The target is a bacterial FeoA-like domain-containing protein, from a family associated with ferrous iron transport.

Target sequence: MMLSPAENNLCTRCDRPSSLECVLTPLYQAESGKKFKVACVQGERGLCARIAALGIHPGVEMHLLCRGCVRVNGGVLSLGKDISDKIFVIPSA

Starting binder, a 64-residue minibinder: SNEFEALDPELQRRLRERFPEIGEAEKAPNGLSMTLTDKDDNVFIFWDVPLEQLQAFLRKMLNQ

Backbone model:
Amino acid sequence: MMLSPAENNLCTRCDRPSSLECVLTPLYQAESGKKFKVACVQGERGLCARIAALGIHPGVEMHLLCRGCVRVNGGVLSLGKDISDKIFVIPSA
Amino acid sequence: SNEFEALDPELQRRLRERFPEIGEAEKAPNGLSMTLTDKDDNVFIFWDVPLEQLQAFLRKMLNQ
Repeated sequence: MMLSPAENNLCTRCDRPSSLECVLTPLYQAESGKKFKVACVQGERGLCARIAALGIHPGVEMHLLCRGCVRVNGGVLSLGKDISDKIFVIPSA
Repeated sequence: SNEFEALDPELQRRLRERFPEIGEAEKAPNGLSMTLTDKDDNVFIFWDVPLEQLQAFLRKMLNQ
């Protein structure tokens, strides 16, 4: 399947490693209403420490309720764009 | 052992050029965990990322 000009709304399975989009997605751009696993955190050391202090750790599952709003570790957090752009996720089930 | 060597050799070379600090890469149940720190002290912490997805992300990052 060639790359679609649309934002890959018709996601294919990750059994096609080439240009297809089993890629880490910034949380800010992730689809609301879905569950995700945290795959990568990027930032200066102070920011990374702040994200960890929010309970966002390796392998943590998040339920993206809406843009900037996640359920994680039994609580709901409001995350600004500055933090949400630094958290990269993979779909959970 | 150092699981960094599971990455594509060209990618390994470019990462070493870009990142003066590469933490020890570790095998995890579903992929690789590793930490990269660039010369501007930006840190990338990857957790149990499948090899293909990790490489795709790293290639994209290096092309910026």

The site centers on a target strand running from K37 to G43, flanked by R45, C48 and P58 and by a patch containing C22, L24 and F88. The binder pairs its second strand with that strand and lays its second helix against the patch. All structures and outcomes here come from computer prediction, and none from experiment. Every mutation is in the binder, and each mutant is compared with the reference, the best design up to that point.

Is F to Y at position 44, where the binder's strand rests against target Q42, likely to make the binder stickier? No, predicted binding is about the same, and the reference stays. The tyrosine touches target C40 and Q42, while binder Q53 loses its hydrogen bond to the backbone of target C22. The position seems to have room for a hydroxyl.

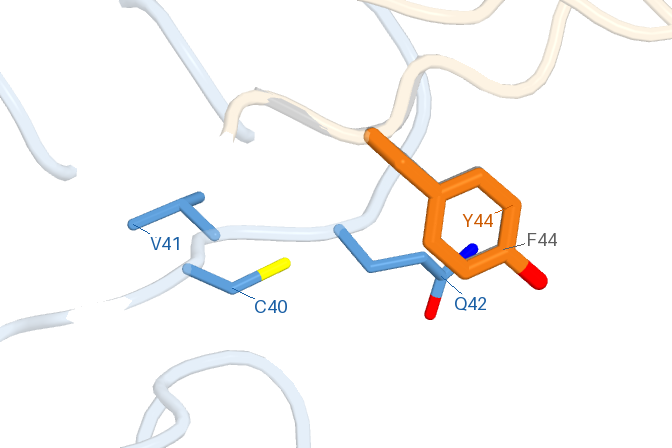
F to Y at position 44 near target C40, V41 and Q42, with the old side chain gray, the new one orange and target residues blue. In every panel, a dashed line is a polar contact in that particular model; the text counts only contacts that most of the models share.

Does F to M at position 46, a strand residue lying against target L24 and C40, weaken binding? Yes, predicted binding falls sharply, and the mutation is dropped. The mutant cannot be placed reliably on the target. Methionine is also hydrophobic, but a flexible chain probably cannot fill this spot as a flat ring does.

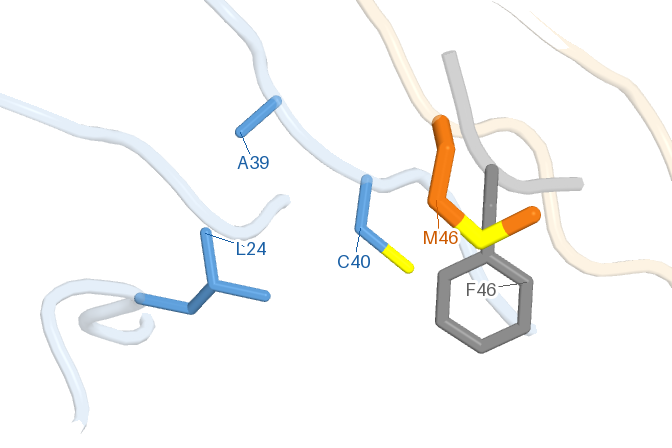
F to M at position 46, beside target L24, A39 and C40.

Is binding enhanced by F to Y at position 46, the same ring that meets target L24 and C40? No, it is predicted to be greatly diminished, so F46 stays. No trustworthy pose emerges. Tyrosine adds only a hydroxyl, which suggests a snug, nonpolar spot where shape matters as well as aromatic character.

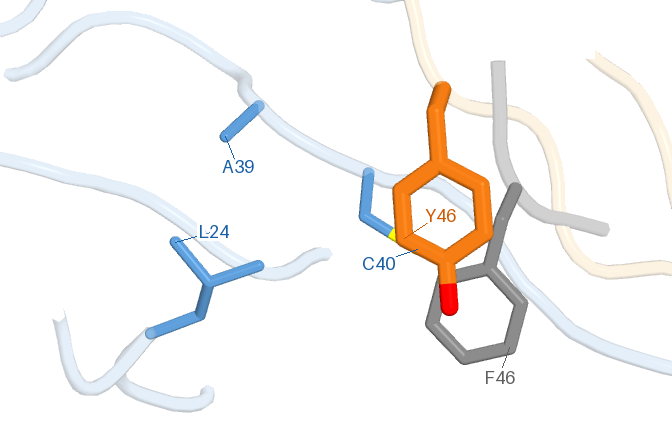
F to Y at position 46, beside target L24, A39 and C40.

Can you tell whether E to D at position 21, a loop residue forming a salt bridge with target R45, damages the interface? Binding likely holds, and the reference is unchanged. The shorter aspartate makes no lasting contact with the target, so this salt bridge appears dispensable.

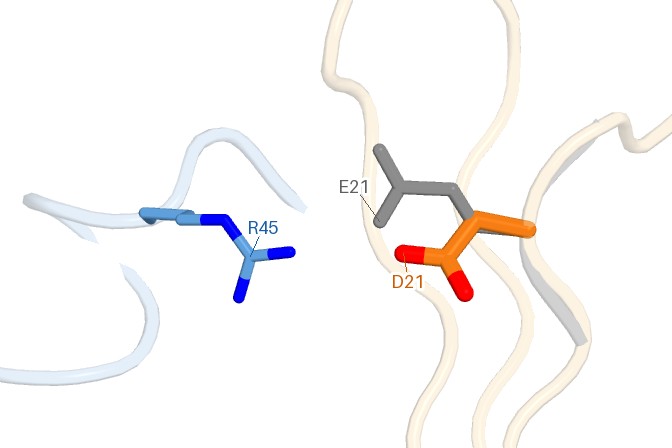
E to D at position 21 near target R45, with the old binder superimposed on the new pose.

Is I to D at position 45 deleterious, given that the isoleucine touches target C48 and forms a backbone hydrogen bond with target V41? Yes, it is predicted to be deleterious and is not kept. The mutant's placement is uncertain. Aspartate favors strands less than isoleucine does, and it probably puts a charge among nonpolar neighbors.

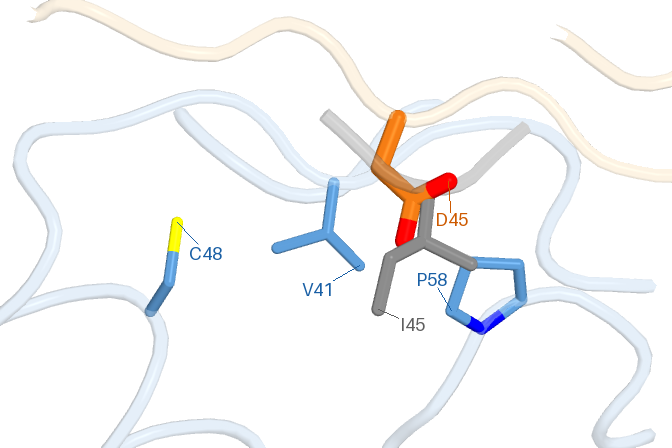
I to D at position 45, with target V41, C48 and P58.

Is E to K at position 24, a loop residue with no stable target contact, likely to make the binder stickier? No, binding is likely unchanged, and the reference stands. The lysine also stays clear of the target, which may be why reversing the charge matters little. Elsewhere, binder D48 gains a backbone hydrogen bond with target K37, and binder V43 loses touch with target R45.

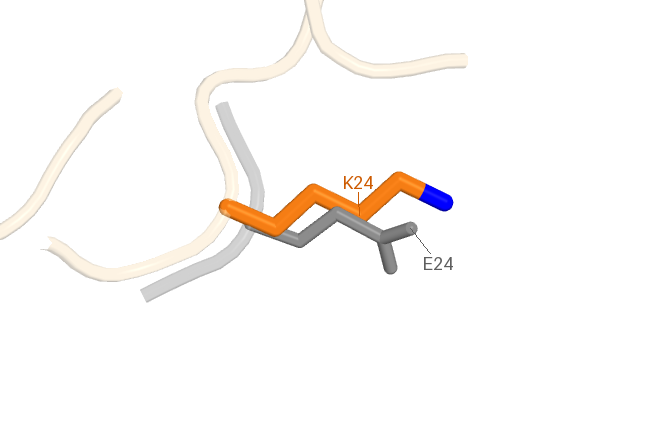
E to K at position 24, with no target residue near enough to be drawn.

Do I to Y at position 45, P to A at position 50 and Q to E at position 53 together weaken binding? In the reference, I45 meets target V41 and C48, the loop residue P50 grazes target I90, and the helix residue Q53 touches target C22 and hydrogen bonds to its backbone. Yes, predicted binding is far weaker, and all three are discarded. There is no dependable pose. A bulky ring at 45 or a new charge at 53 could be responsible, but the effects cannot be separated.

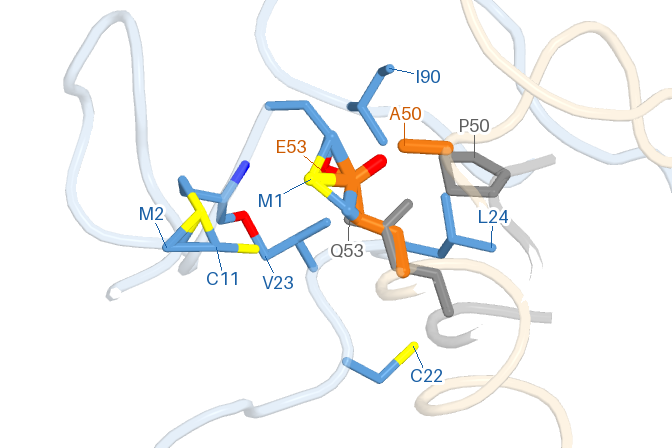
Q to E at position 53 and P to A at position 50, with target residues including C22, V23, L24 and I90.

Is binding enhanced by combining I to T at position 45, W to F at position 47 and V to G at position 49? These strand residues contact the target at V41 and C48 (I45), at V38, A39, V41, H57 and P58 (W47), and at A39 (V49). No, modelled binding is much diminished, and the reference stays. The complex is poorly defined. The mutations all remove nonpolar surface and glycine may loosen the strand, though none can be blamed individually.

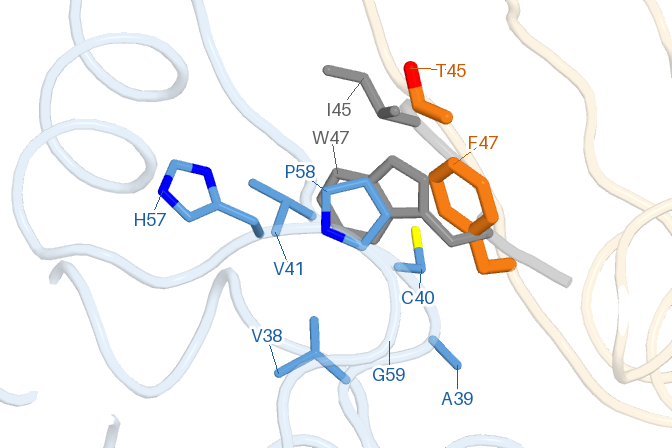
W to F at position 47 and I to T at position 45, superimposed on the earlier pose near target V38 to V41 and H57 to G59.

Can you tell whether D to W at position 41, a strand residue that leans on target R45 and forms a salt bridge with it, damages the interface? Binding likely suffers badly, and the mutant is set aside. It finds no convincing position on the target. The salt bridge is necessarily gone, but the larger problem may be fitting so big a ring here.

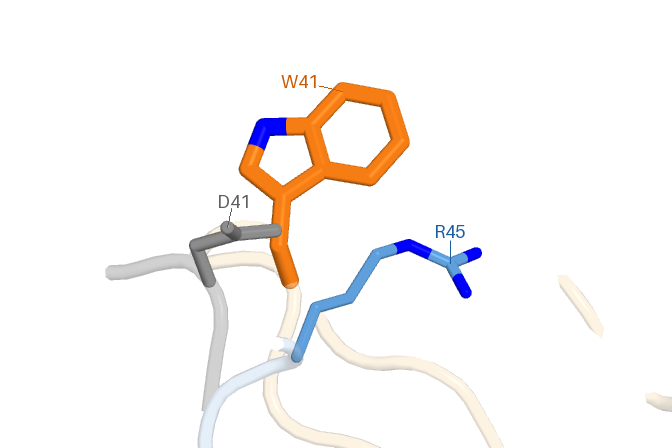
D to W at position 41, next to target R45.

Is F to N at position 57, a helix residue nestled against target L24 and F88, deleterious? Yes, strongly so in the prediction, and F57 is retained. The mutant has no reliable pose. A small polar amide probably cannot cover the hydrophobic patch that holds the helix in place.

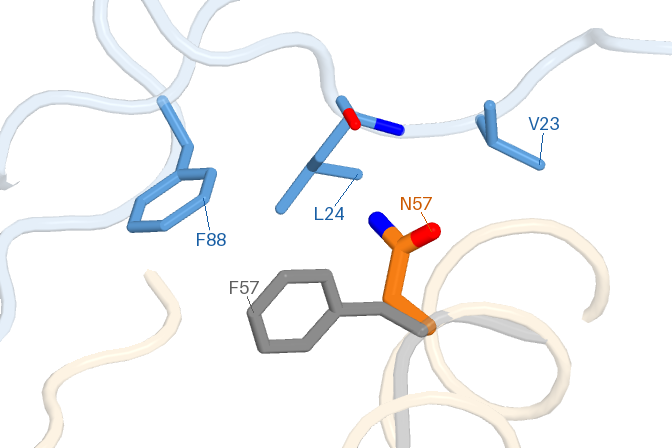
F to N at position 57, superimposed on the earlier pose near target V23, L24 and F88.

Is N to H at position 42, a strand residue that only brushes target Q42, G43 and E44, likely to make the binder stickier? Yes, likely stickier, and this mutant becomes the reference. The histidine hydrogen bonds to target Q42 and lies against target G43, plausibly because its polar ring offers more reach and surface. Binder V49 now meets target L24, while binder E21 and V43 lose their contacts with target R45, and binder Q53 loses its hydrogen bond to target C22.

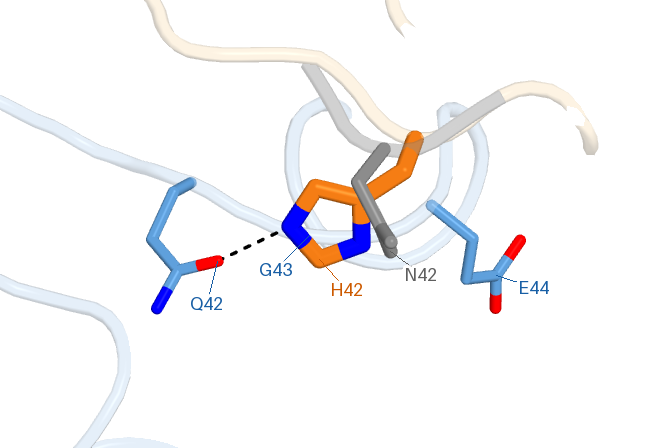
N to H at position 42, alongside target Q42, G43 and E44.

Do F to H at position 44, W to V at position 47 and Q to N at position 53 weaken binding? Beforehand, F44 touches target Q42, W47 contacts target V38, A39, V41 and P58, and Q53 skims target E21, V23 and L24. Yes, predicted binding drops steeply, and none is kept. The pose is too uncertain to read. Shrinking several interface side chains at once may cost too much contact, but no single cause is isolated.

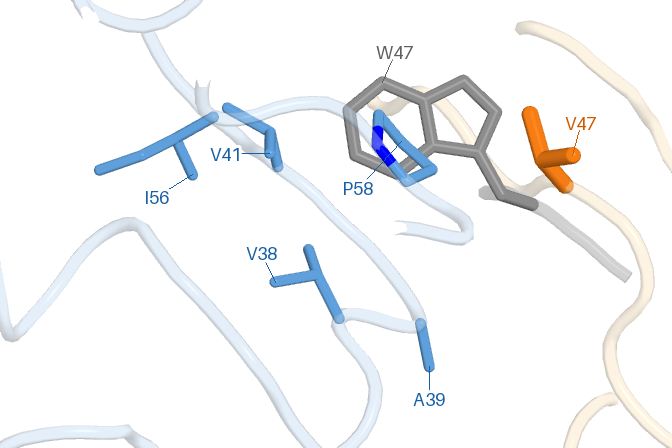
W to V at position 47, with target V38, A39, V41, I56 and P58.

Is binding enhanced by N to G at position 30, a loop residue without a persistent target contact? No, it is predicted to be diminished, so N30 stays. The glycine makes no steady contact either, and binder H42 gains a hydrogen bond to the backbone of target G43. The contacts do not explain the loss, though a floppier loop is one possibility.

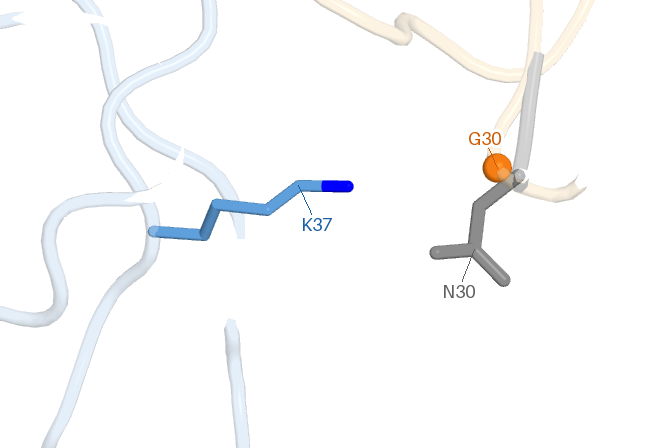
N to G at position 30, with target K37.

Can you tell whether F to W at position 44, which sits against target Q42, damages the interface? It likely benefits binding instead, and W44 joins H42 in the reference. The tryptophan keeps the Q42 contact and reaches target F88. Binder D41 gains contact with target R45, while binder V49 parts from target L24. Since tyrosine made little difference earlier, the broader double ring may be what helps.

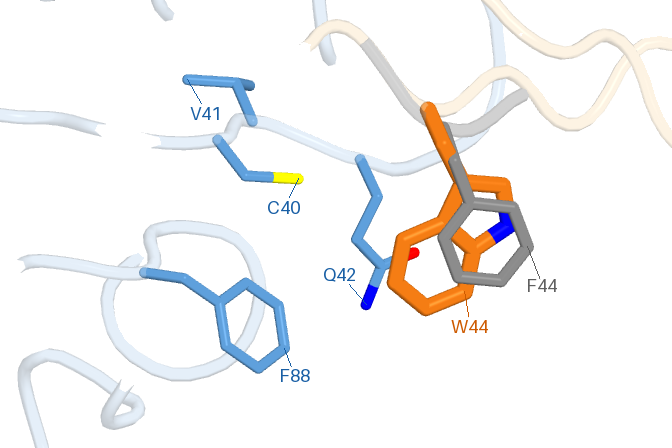
F to W at position 44, among target C40, V41, Q42 and F88.

Is W to K at position 47 deleterious, given that the tryptophan now touches target P58 and G59 and pairs its backbone with target A39? No, it is predicted to be advantageous, and it enters the reference. The lysine preserves the backbone bond and the P58 contact, probably using the hydrocarbon part of its chain. Binder H42 loses its hydrogen bond to target Q42 but meets target E44, and binder W44 and V49 gain contacts with target C40 and L24, respectively. A slimmer side chain may let the strand settle better.

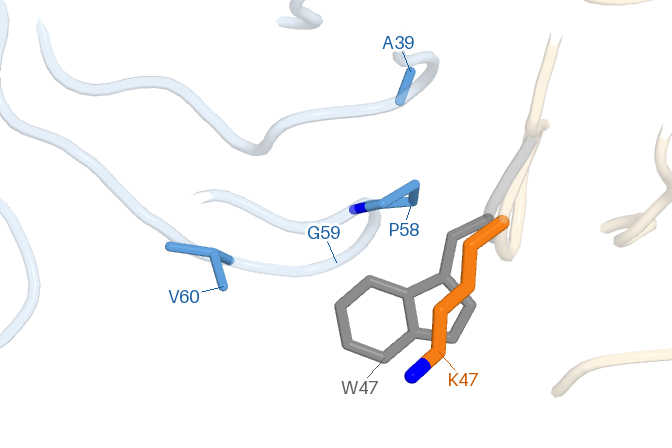
W to K at position 47, near target A39, P58, G59 and V60.

Are V to L at position 43, F to N at position 46 and K to R at position 47 likely to make the binder stickier? V43 pairs with the backbone of target G43 and touches target R45, F46 rests on target L24 and C40, and K47 meets target A39 and P58. No, it is likely far less sticky, and the reference stands. No credible pose is found. Losing F46 is the natural suspect, given the single mutants there, but the other mutations may contribute.

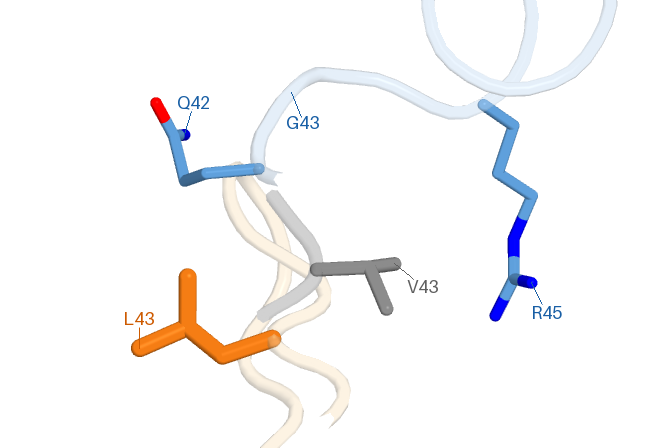
V to L at position 43, superimposed on the earlier pose near target Q42, G43 and R45.

Do D to G at position 41, Q to I at position 53 and K to R at position 60 weaken binding? D41 has its salt bridge with target R45, Q53 touches target C22, and K60, on the helix, has no regular target contact. No, they strengthen predicted binding, and all three pass into the reference. G41 only grazes target G43, E44 and R45, while I53 lies against target V23 and L24, and R60 reaches target E21. Binder A56 gains contact with target L20, and binder D48 loses its backbone bond to target K37. Better nonpolar packing along the helix is a plausible reason, although the credit belongs to the set.

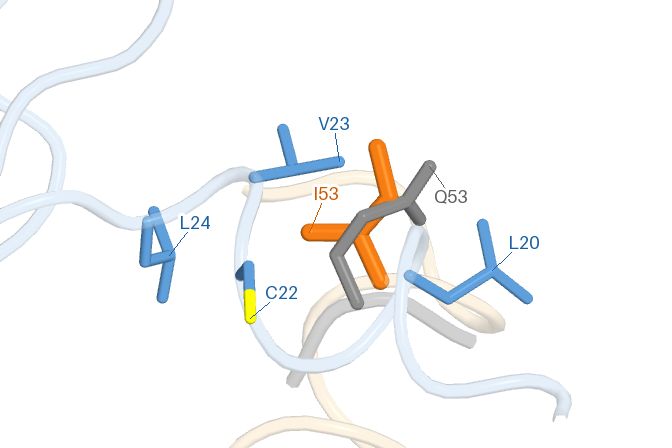
Q to I at position 53, facing target L20, C22, V23 and L24.

Is binding enhanced by H to N at position 42, where the histidine now rests against target E44? No, predicted binding is essentially unaltered, and the reference keeps H42. The restored asparagine makes only glancing contact with target Q42, G43 and E44. The histidine's earlier advantage seems to depend on the surrounding sequence.

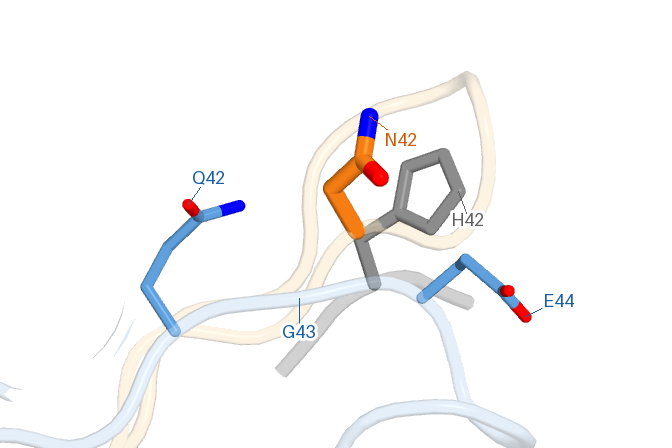
H to N at position 42, alongside target Q42, G43 and E44.

The best design overall carries G41, H42, W44, K47, I53 and R60. It is predicted to bind far better than the starting binder, and its interface is modelled with confidence.

Final binder: SNEFEALDPELQRRLRERFPEIGEAEKAPNGLSMTLTDKDGHVWIFKDVPLEILQAFLRRMLNQ

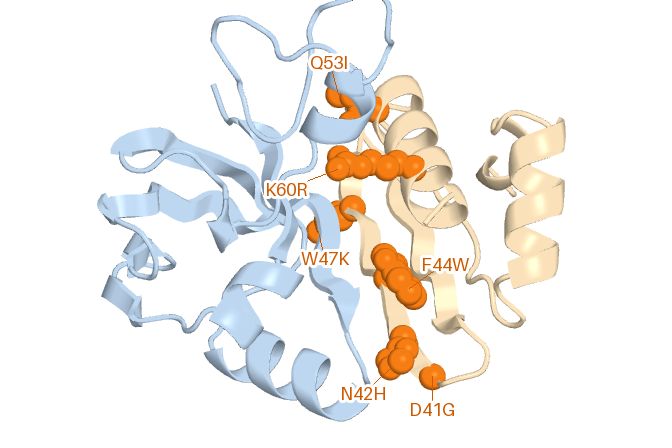
The whole final complex, with the target pale blue, the binder pale orange and side chains that differ from the start shown as orange spheres.

For this target, the predictions favor a binder strand whose backbone at positions 43, 45 and 47 pairs with target G43, V41 and A39. They favor phenylalanine at binder positions 46 and 57, both against target L24, with C40 and F88 as their other respective partners. Position 45 suits a nonpolar strand former such as isoleucine, and position 44 a large aromatic, with tryptophan the best tried. Lysine is preferred to tryptophan at 47, while histidine at 42 helps in one setting and is optional in another. On the helix, I53 and R60, favored as a set with G41, join A56 in covering the target from L20 to L24.

The predictions argue against methionine or tyrosine at binder position 46, aspartate at 45, a small polar residue at 57, tryptophan at 41 and glycine at 30. Salt bridges to target R45 appear expendable, so the modelled interface rests mainly on strand pairing and closely fitted nonpolar contacts.